The starting design is a 70-residue minibinder that lays its last strand alongside its target, an invasion plasmid antigen from Enterobacteriaceae. Every structure and binding effect described here is computed, and nothing has been measured.

Target sequence: MLPVNNPPLSTGNVSFYRTTSIDNVHNNYLSEWVEWTKNSISGENRETAFTRLQLCLENSETSLDLSCLGLRSLPRLPDNLDEINVSNNQLSMLPELPRALKELNASSNYLHFLNYQCRWNI

Starting design: MRKRPFYMDEETGRYYFEGRSYDREEFLRFVEELNKNGVNARFDEEEKVLYVSYEVNGLKIHESYELEEV

Computed backbone of the complex, before any changes:
């Protein structure tokens, strides 16, 4: 018998909905990523991107490869990334970058020149 | 419609990059100026790709811009 009114576990049959702070962080990422994946446009492989994001988060990986997936946008990225490769997509903007990021490969997209501190007047 | 960051007008032979126009020699000088100012830049005329890499606040960034001929 449950002496406390716990949320029902029927909210999507996912065991990820624990009350720990780490599980809450993972659930926030997962819910955002599910919504982003559902909004896929023809030519995008957001399902593969979701799998890689999920594995990256679950394994606490610091390197993430989302290249060559036809992506037109990115979802919120895990905070602990050191390296991310988003090359060969169709991005015109990036999300907020993880604060610890040390390397970004954004080649072969539709991004503007990303030099924020050594601006070249282009 | 997505903006084209790097293209060449085939009628005039002018390069356009980030809202500025250049003839070929001006563009090559622009690439040299990038290198003088901390951007590792190389225009590969055979591949028609401008490669750049640079560092901002400890973040290494790699970009490339394929030249679209219009």
């Amino acid at each position: 018998m449950l002496p406390v009114n716990n949320p029902p576990l029927s909210t999507g049959n996912v065991s990820f909905y624990r009350t720990t702070s780490i599980d809450n962080v993972h659930n926030n990422y997962l819910s955002e990523w599910v919504e982003w994946t559902k909004n896929s446009i023809s030519g995008e492989n957001r399902e593969t991107a979701f799998t890689r994001l999920q594995l990256c988060l679950e394994n606490s990986e610091t390197s993430l490869d989302l290249s060559c997936l036809g992506l037109r946008s990115l979802p919120r990225l895990p905070d602990n990334l050191d390296e991310i490769n988003v090359s060969n997509n169709q991005l015109s903007m990036l999300p907020e970058l993880p604060r610890a990021l040390k390397e970004l490969n954004a080649s072969s997209n539709y991004l503007h020149f990303l030099n924020y501190q050594c601006r070249w007047n282009i | 419609m997505r903006k084209r960051p790097f293209y060449m007008d085939e009628e005039t032979g002018r390069y356009y990059f980030e809202g500025r126009s250049y003839d070929r020699e001006e563009f090559l000088r622009f690439v040299e100026e990038l290198n003088k100012n901390g951007v590792n830049a190389r225009f590969d005329e055979e591949e028609k790709v401008l490669y750049v890499s640079y560092e901002v606040n400890g973040l290494k960034i790699h970009e490339s811009y394929e030249l679209e001929e219009v």

Binder residues K60, H62 and S64 pair backbone to backbone with the target's K102 to S108 stretch. Nearby, the binder's E18, L34, Y54 and Y65 gather around target F113, an aromatic residue in a loop. At the edges, the binder's helix meets target W120 and its N-terminal loop rests on target Y110.

## Variant 1: E18->D

Predicted affinity is about the same with E18->D, so the starting design remains the working design. From a binder loop, glutamate hydrogen-bonds to target H112 and the backbone of target F113. The shorter aspartate keeps only the packing against F113, which suggests those bonds are dispensable here.

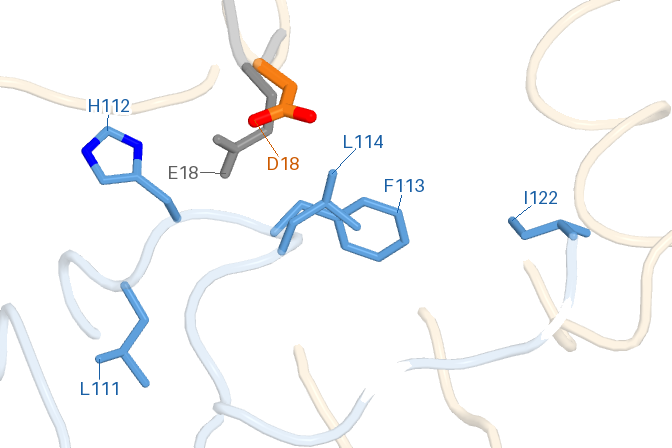
E18->D near target H112 and F113, with the old side chain gray, the new one orange and target residues blue. Each close-up shows one of several predicted models, with close polar atoms joined by dashes; the discussion ignores those that don't recur across predictions.

## Variant 2: L34->H + G58->I

L34->H + G58->I scores far below the working design and is dropped. In the binder's helix, L34 packs against target F113 and W120, while loop residue G58 grazes target K102. The variant cannot be placed reliably, so its contacts are unknown. Polar histidine may suit that aromatic patch poorly, or the loop may need glycine's flexibility.

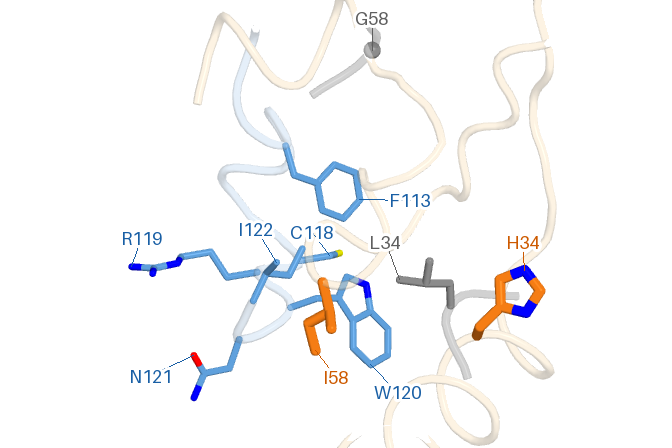
L34->H + G58->I laid onto the earlier pose, with target F113 and W120.

## Variant 3: E18->D + E63->Q

The modelled interface improves with E18->D + E63->Q, and both mutations join the working design. On the pairing strand, E63 simply lies against target L114. Glutamine keeps that contact and adds hydrogen bonds to the target backbone at H112 and L114, plausibly because its amide can donate a hydrogen where glutamate cannot.

This time binder D18 retains the bonds to target H112 and F113, and binder P5 settles against target Y110. Since E18->D alone changed little, Q63 is the likelier source of the gain.

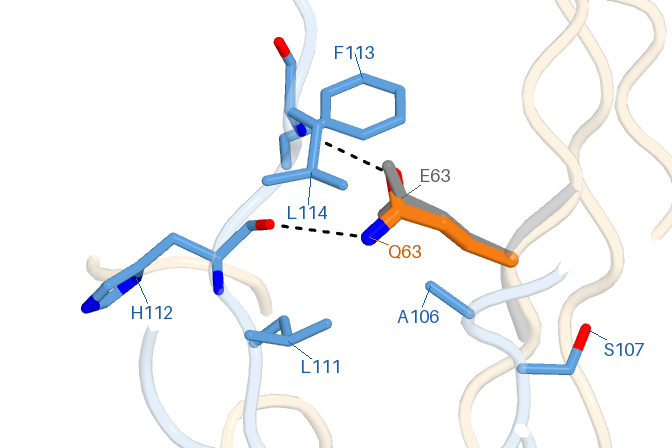
E63->Q beside target H112, F113 and L114.

## Variant 4: R4->M

R4->M scores level with the working design and is not kept. In the binder's N-terminal loop, arginine packs against and hydrogen-bonds to target Y110, whereas methionine finds no lasting contact. This edge interaction appears to contribute little.

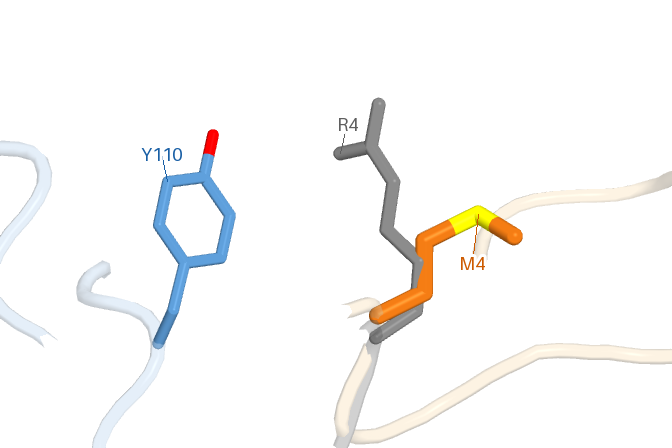
R4->M with target Y110.

## Variant 5: R2->Q

With R2->Q, predicted affinity holds steady and the working design stands. Binder R2 hydrogen-bonds to target S92 and the backbone of target Q90, but also sits near the positive target R72. Glutamine merely brushes target Y110. Relief from charge repulsion may offset the lost bonds.

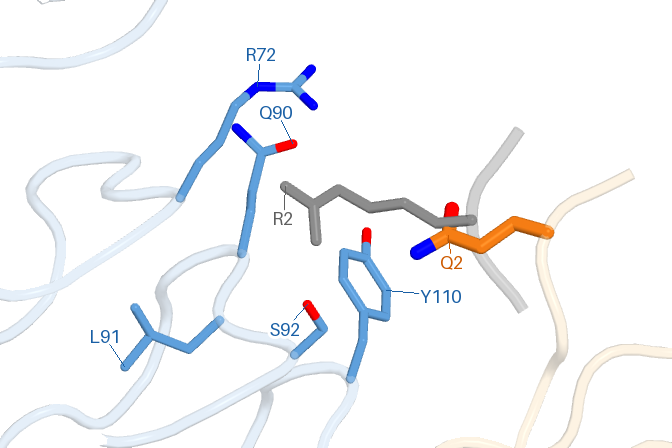
R2->Q with target R72, Q90, S92 and Y110.

## Variant 6: E33->P

E33->P underperforms in silico and is discarded. Neither residue makes steady contact with the target from this helix position, yet binder Y54 loses its packing against target F113. Proline lacks the backbone hydrogen a helix relies on, so it may distort the structure that supports the interface.

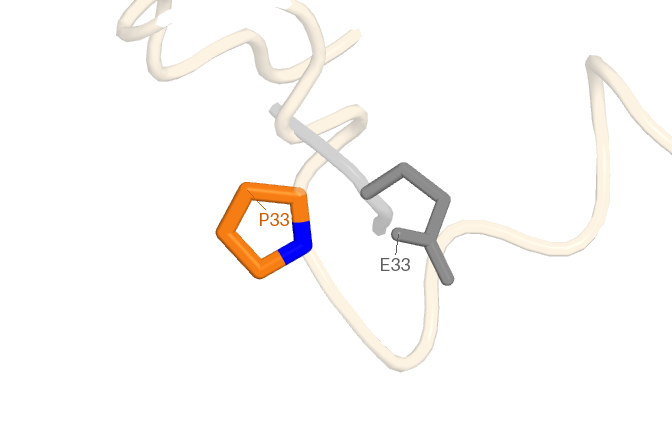
E33->P with the old binder laid onto the new pose, and no target residue close enough to draw.

## Variant 7: V52->L

Predicted affinity is higher with V52->L, which is carried forward. Both side chains reach target F113 from the binder's fifth strand, and the longer leucine probably fills the space beside the ring more snugly. Binder Y65 also gains a hydrogen bond to the backbone of target H112.

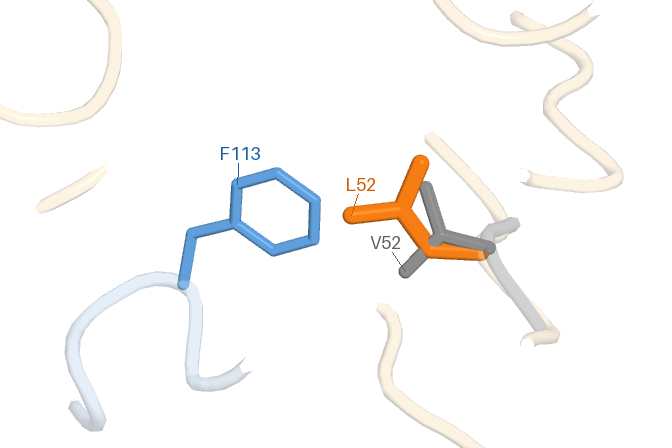
V52->L next to target F113.

## Variant 8: H62->R + Q63->S

The modelled interface deteriorates under H62->R + Q63->S, so neither mutation stays. Arginine preserves much of the strand pairing but gives up histidine's hydrogen bonds to target E103 and S107. Serine seems too short to reach the target backbone at H112 and L114 as glutamine does. Binder Y54 also loses its hold on target L114 and its bond to target N115. Either mutation could be responsible.

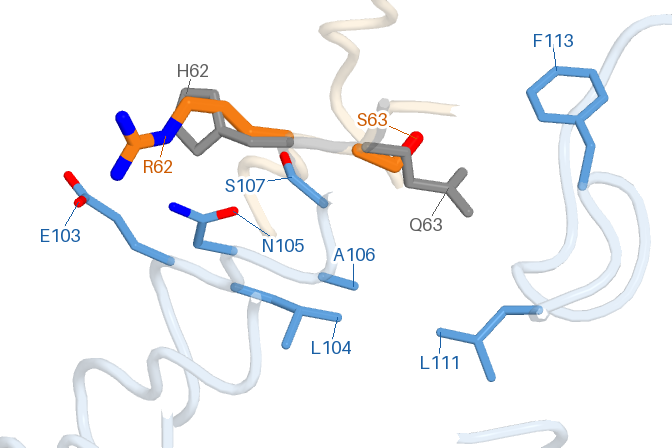
H62->R + Q63->S along target E103 to S107, with L111 and F113.

## Variant 9: I61->A

Predicted affinity is far lower with I61->A, and the working design keeps isoleucine. On the pairing strand, I61 only skims target L104 and L114, and alanine still skims L104, so direct contacts hardly explain the drop. However, binder Y54 loses its packing against target L114 and its bonds to the target backbone at L114 and N115. Isoleucine's bulk may hold that tyrosine in position.

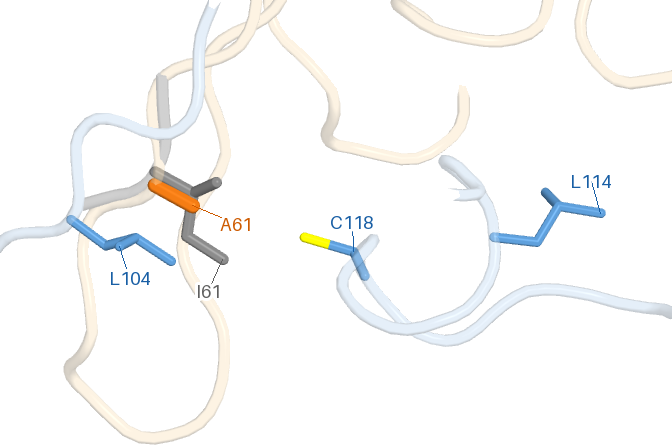
I61->A with target L104, L114 and C118.

## Variant 10: L52->Y + V56->A

L52->Y + V56->A underperforms by a wide margin in silico and is set aside. Both positions lie on the binder's fifth strand. Tyrosine still meets target F113, but alanine loses valine's contact with target N115. Binder Y54 also comes off target F113, and binder Q63 loses its bonds to the target backbone. Crowding by tyrosine, a gap left by alanine, or both could account for this.

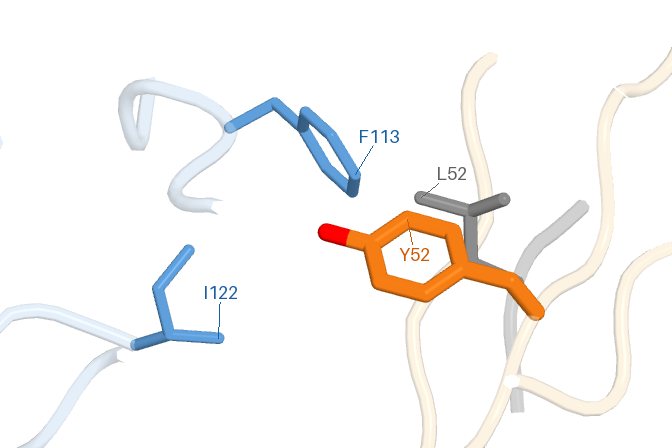
L52->Y with target F113 and I122.

## Variant 11: V49->E

V49->E makes little difference to predicted affinity and is not adopted. Valine, early in the binder's fifth strand, has no stable target contact, and glutamate only just reaches target S108. The position seems peripheral enough to accept a charge.

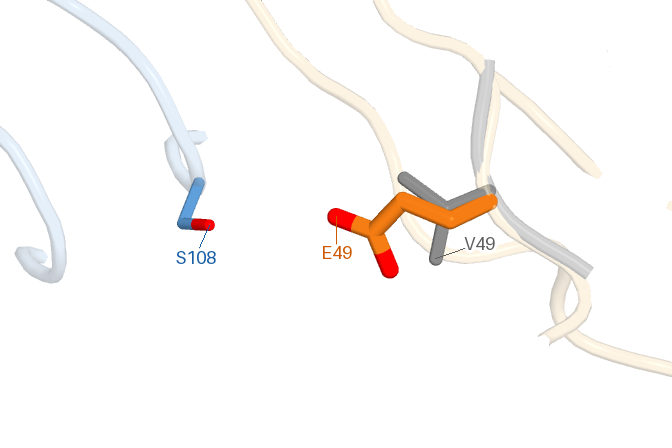
V49->E near target S108.

## Variant 12: D18->H + K60->R

D18->H + K60->R scores below the working design and is rejected. Histidine rests against target H112 without aspartate's hydrogen bonds to that loop. Arginine maintains the strand pairing but loses lysine's packing against target E103. Binder Q63 and Y65 also shed bonds to the target backbone between H112 and L114. The bulkier histidine may unsettle this region, though neither mutation is tested alone.

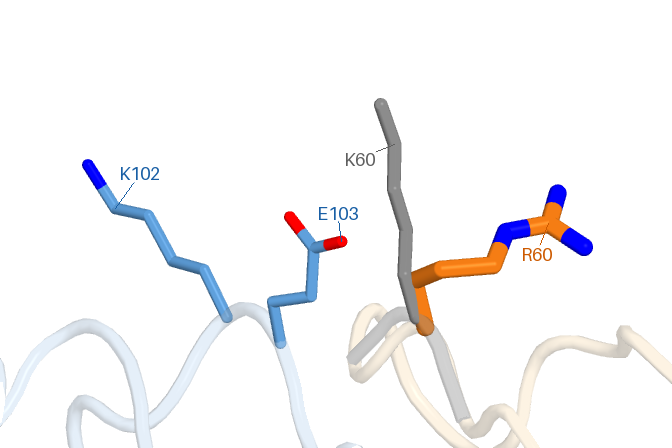
K60->R beside target K102 and E103.

## Variant 13: M8->R + N57->D

M8->R + N57->D performs on a par with the working design in silico, and both mutations are left behind. Position 8, on the binder's first strand, stays clear of the target either way. In a binder loop, D57 forms a hydrogen bond to target Y116 that asparagine lacked. Competition from water may leave such a bond with little net value.

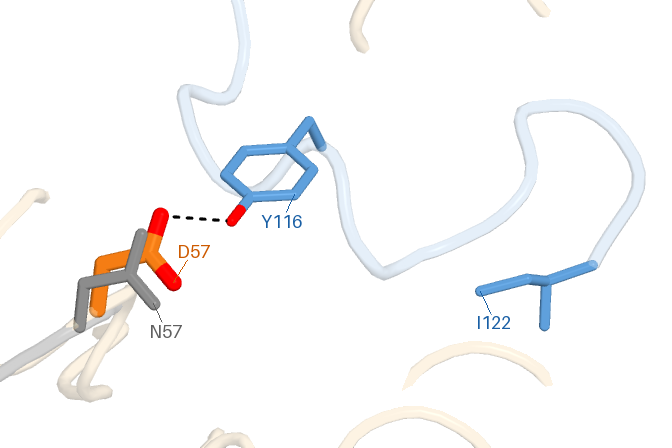
N57->D with target Y116 and I122.

## Variant 14: L59->R

Predicted affinity is essentially unchanged by L59->R, so leucine stays. At the start of the pairing strand, it lies against target L101, K102 and E103. Arginine instead hydrogen-bonds to the target backbone at P98 and L101, while binder F30 and N37 pick up target W120 and binder I61 packs against target L104. The exchange appears roughly even.

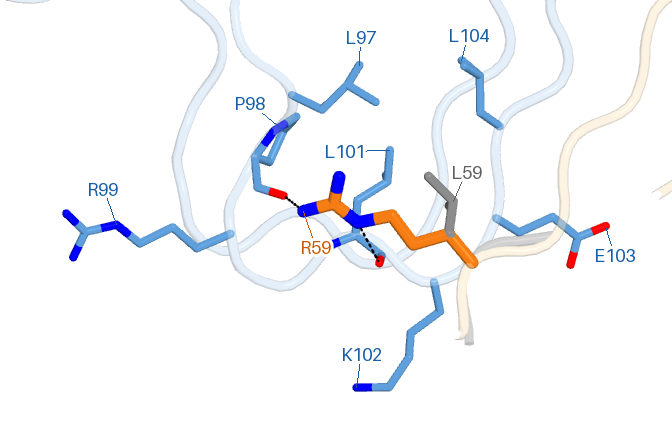
L59->R with target P98 and L101 to L104.

## Variant 15: K60->M

K60->M scores about the same as the working design and is not retained. Methionine reproduces lysine's backbone pairing with target K102 and L104 and its packing against target E103, so the positive charge seems unnecessary. Binder D18 trades its hydrogen bond to target H112 for simple packing at no evident cost.

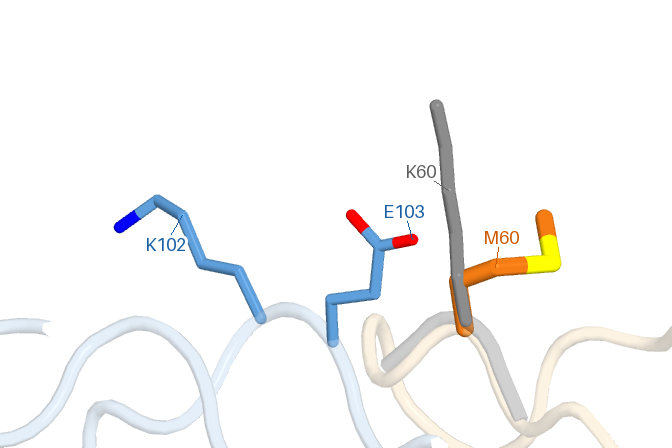
K60->M beside target K102 and E103.

## Variant 16: N37->Q + I61->Y

Predicted affinity is lower for N37->Q + I61->Y, and the pair is dropped. In the working design, helix residue N37 has no steady target contact, whereas glutamine reaches target W120 and the backbone of target N121. Tyrosine packs more fully against target L104 than isoleucine does, but binder Y54 loses target L114. The resemblance to I61->A suggests that position 61 needs a particular shape, although the two mutations cannot be separated here.

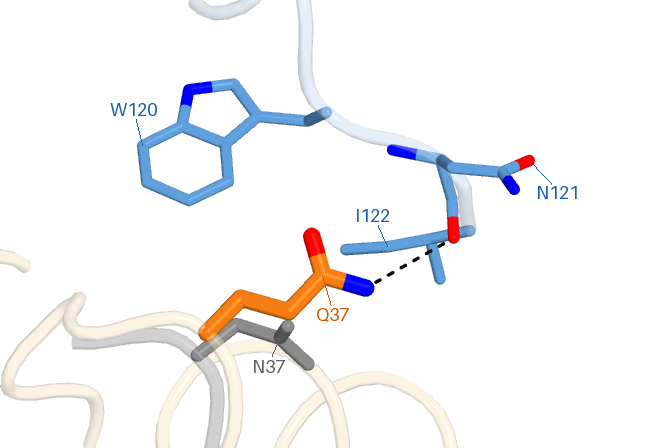
N37->Q with target W120, N121 and I122.

## What this target wants

The best design is variant 7, which carries E18->D + V52->L + E63->Q. It scores far above the starting design, and its interface is predicted with confidence.

Final design: MRKRPFYMDEETGRYYFDGRSYDREEFLRFVEELNKNGVNARFDEEEKVLYLSYEVNGLKIHQSYELEEV

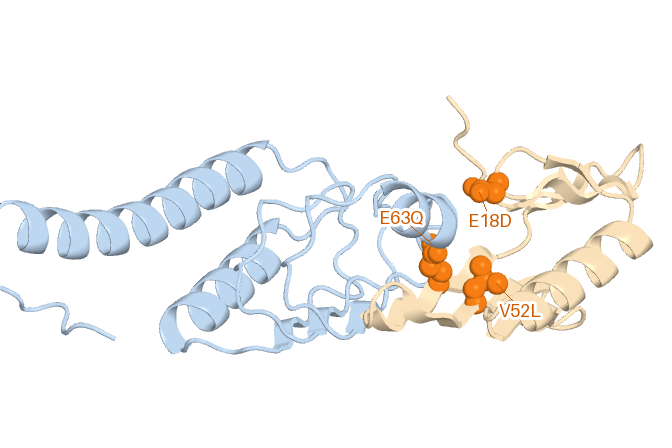
The final complex, with the target pale blue, the binder pale orange and the side chains from E18->D + V52->L + E63->Q as orange spheres.

The predictions favor a binder that pairs a strand with target K102 to S108 and encloses target F113. Binder positions 60, 62 and 64 supply the backbone pairing, with the H62 and S64 side chains adding hydrogen bonds. Around F113, the binder's F17, L34, V39, L52 and Y54 form a hydrophobic pocket, with leucine preferred over valine at 52.

The backbone of that target loop calls for hydrogen-bond donors, supplied by glutamine at binder position 63 and tyrosines at 54 and 65. Either acidic residue serves at 18. Isoleucine is favored at 61, probably as support for binder Y54, which loses contacts in every lower-scoring variant that could be placed.

The predictions argue against proline in the helix and against trimming I61. Less certainly, because these mutations came in pairs, they also disfavor polar or oversized residues in the F113 pocket and a short side chain at 63. Adding hydrogen bonds around the rim brings little predicted benefit compared with refining the fit around F113 and its loop.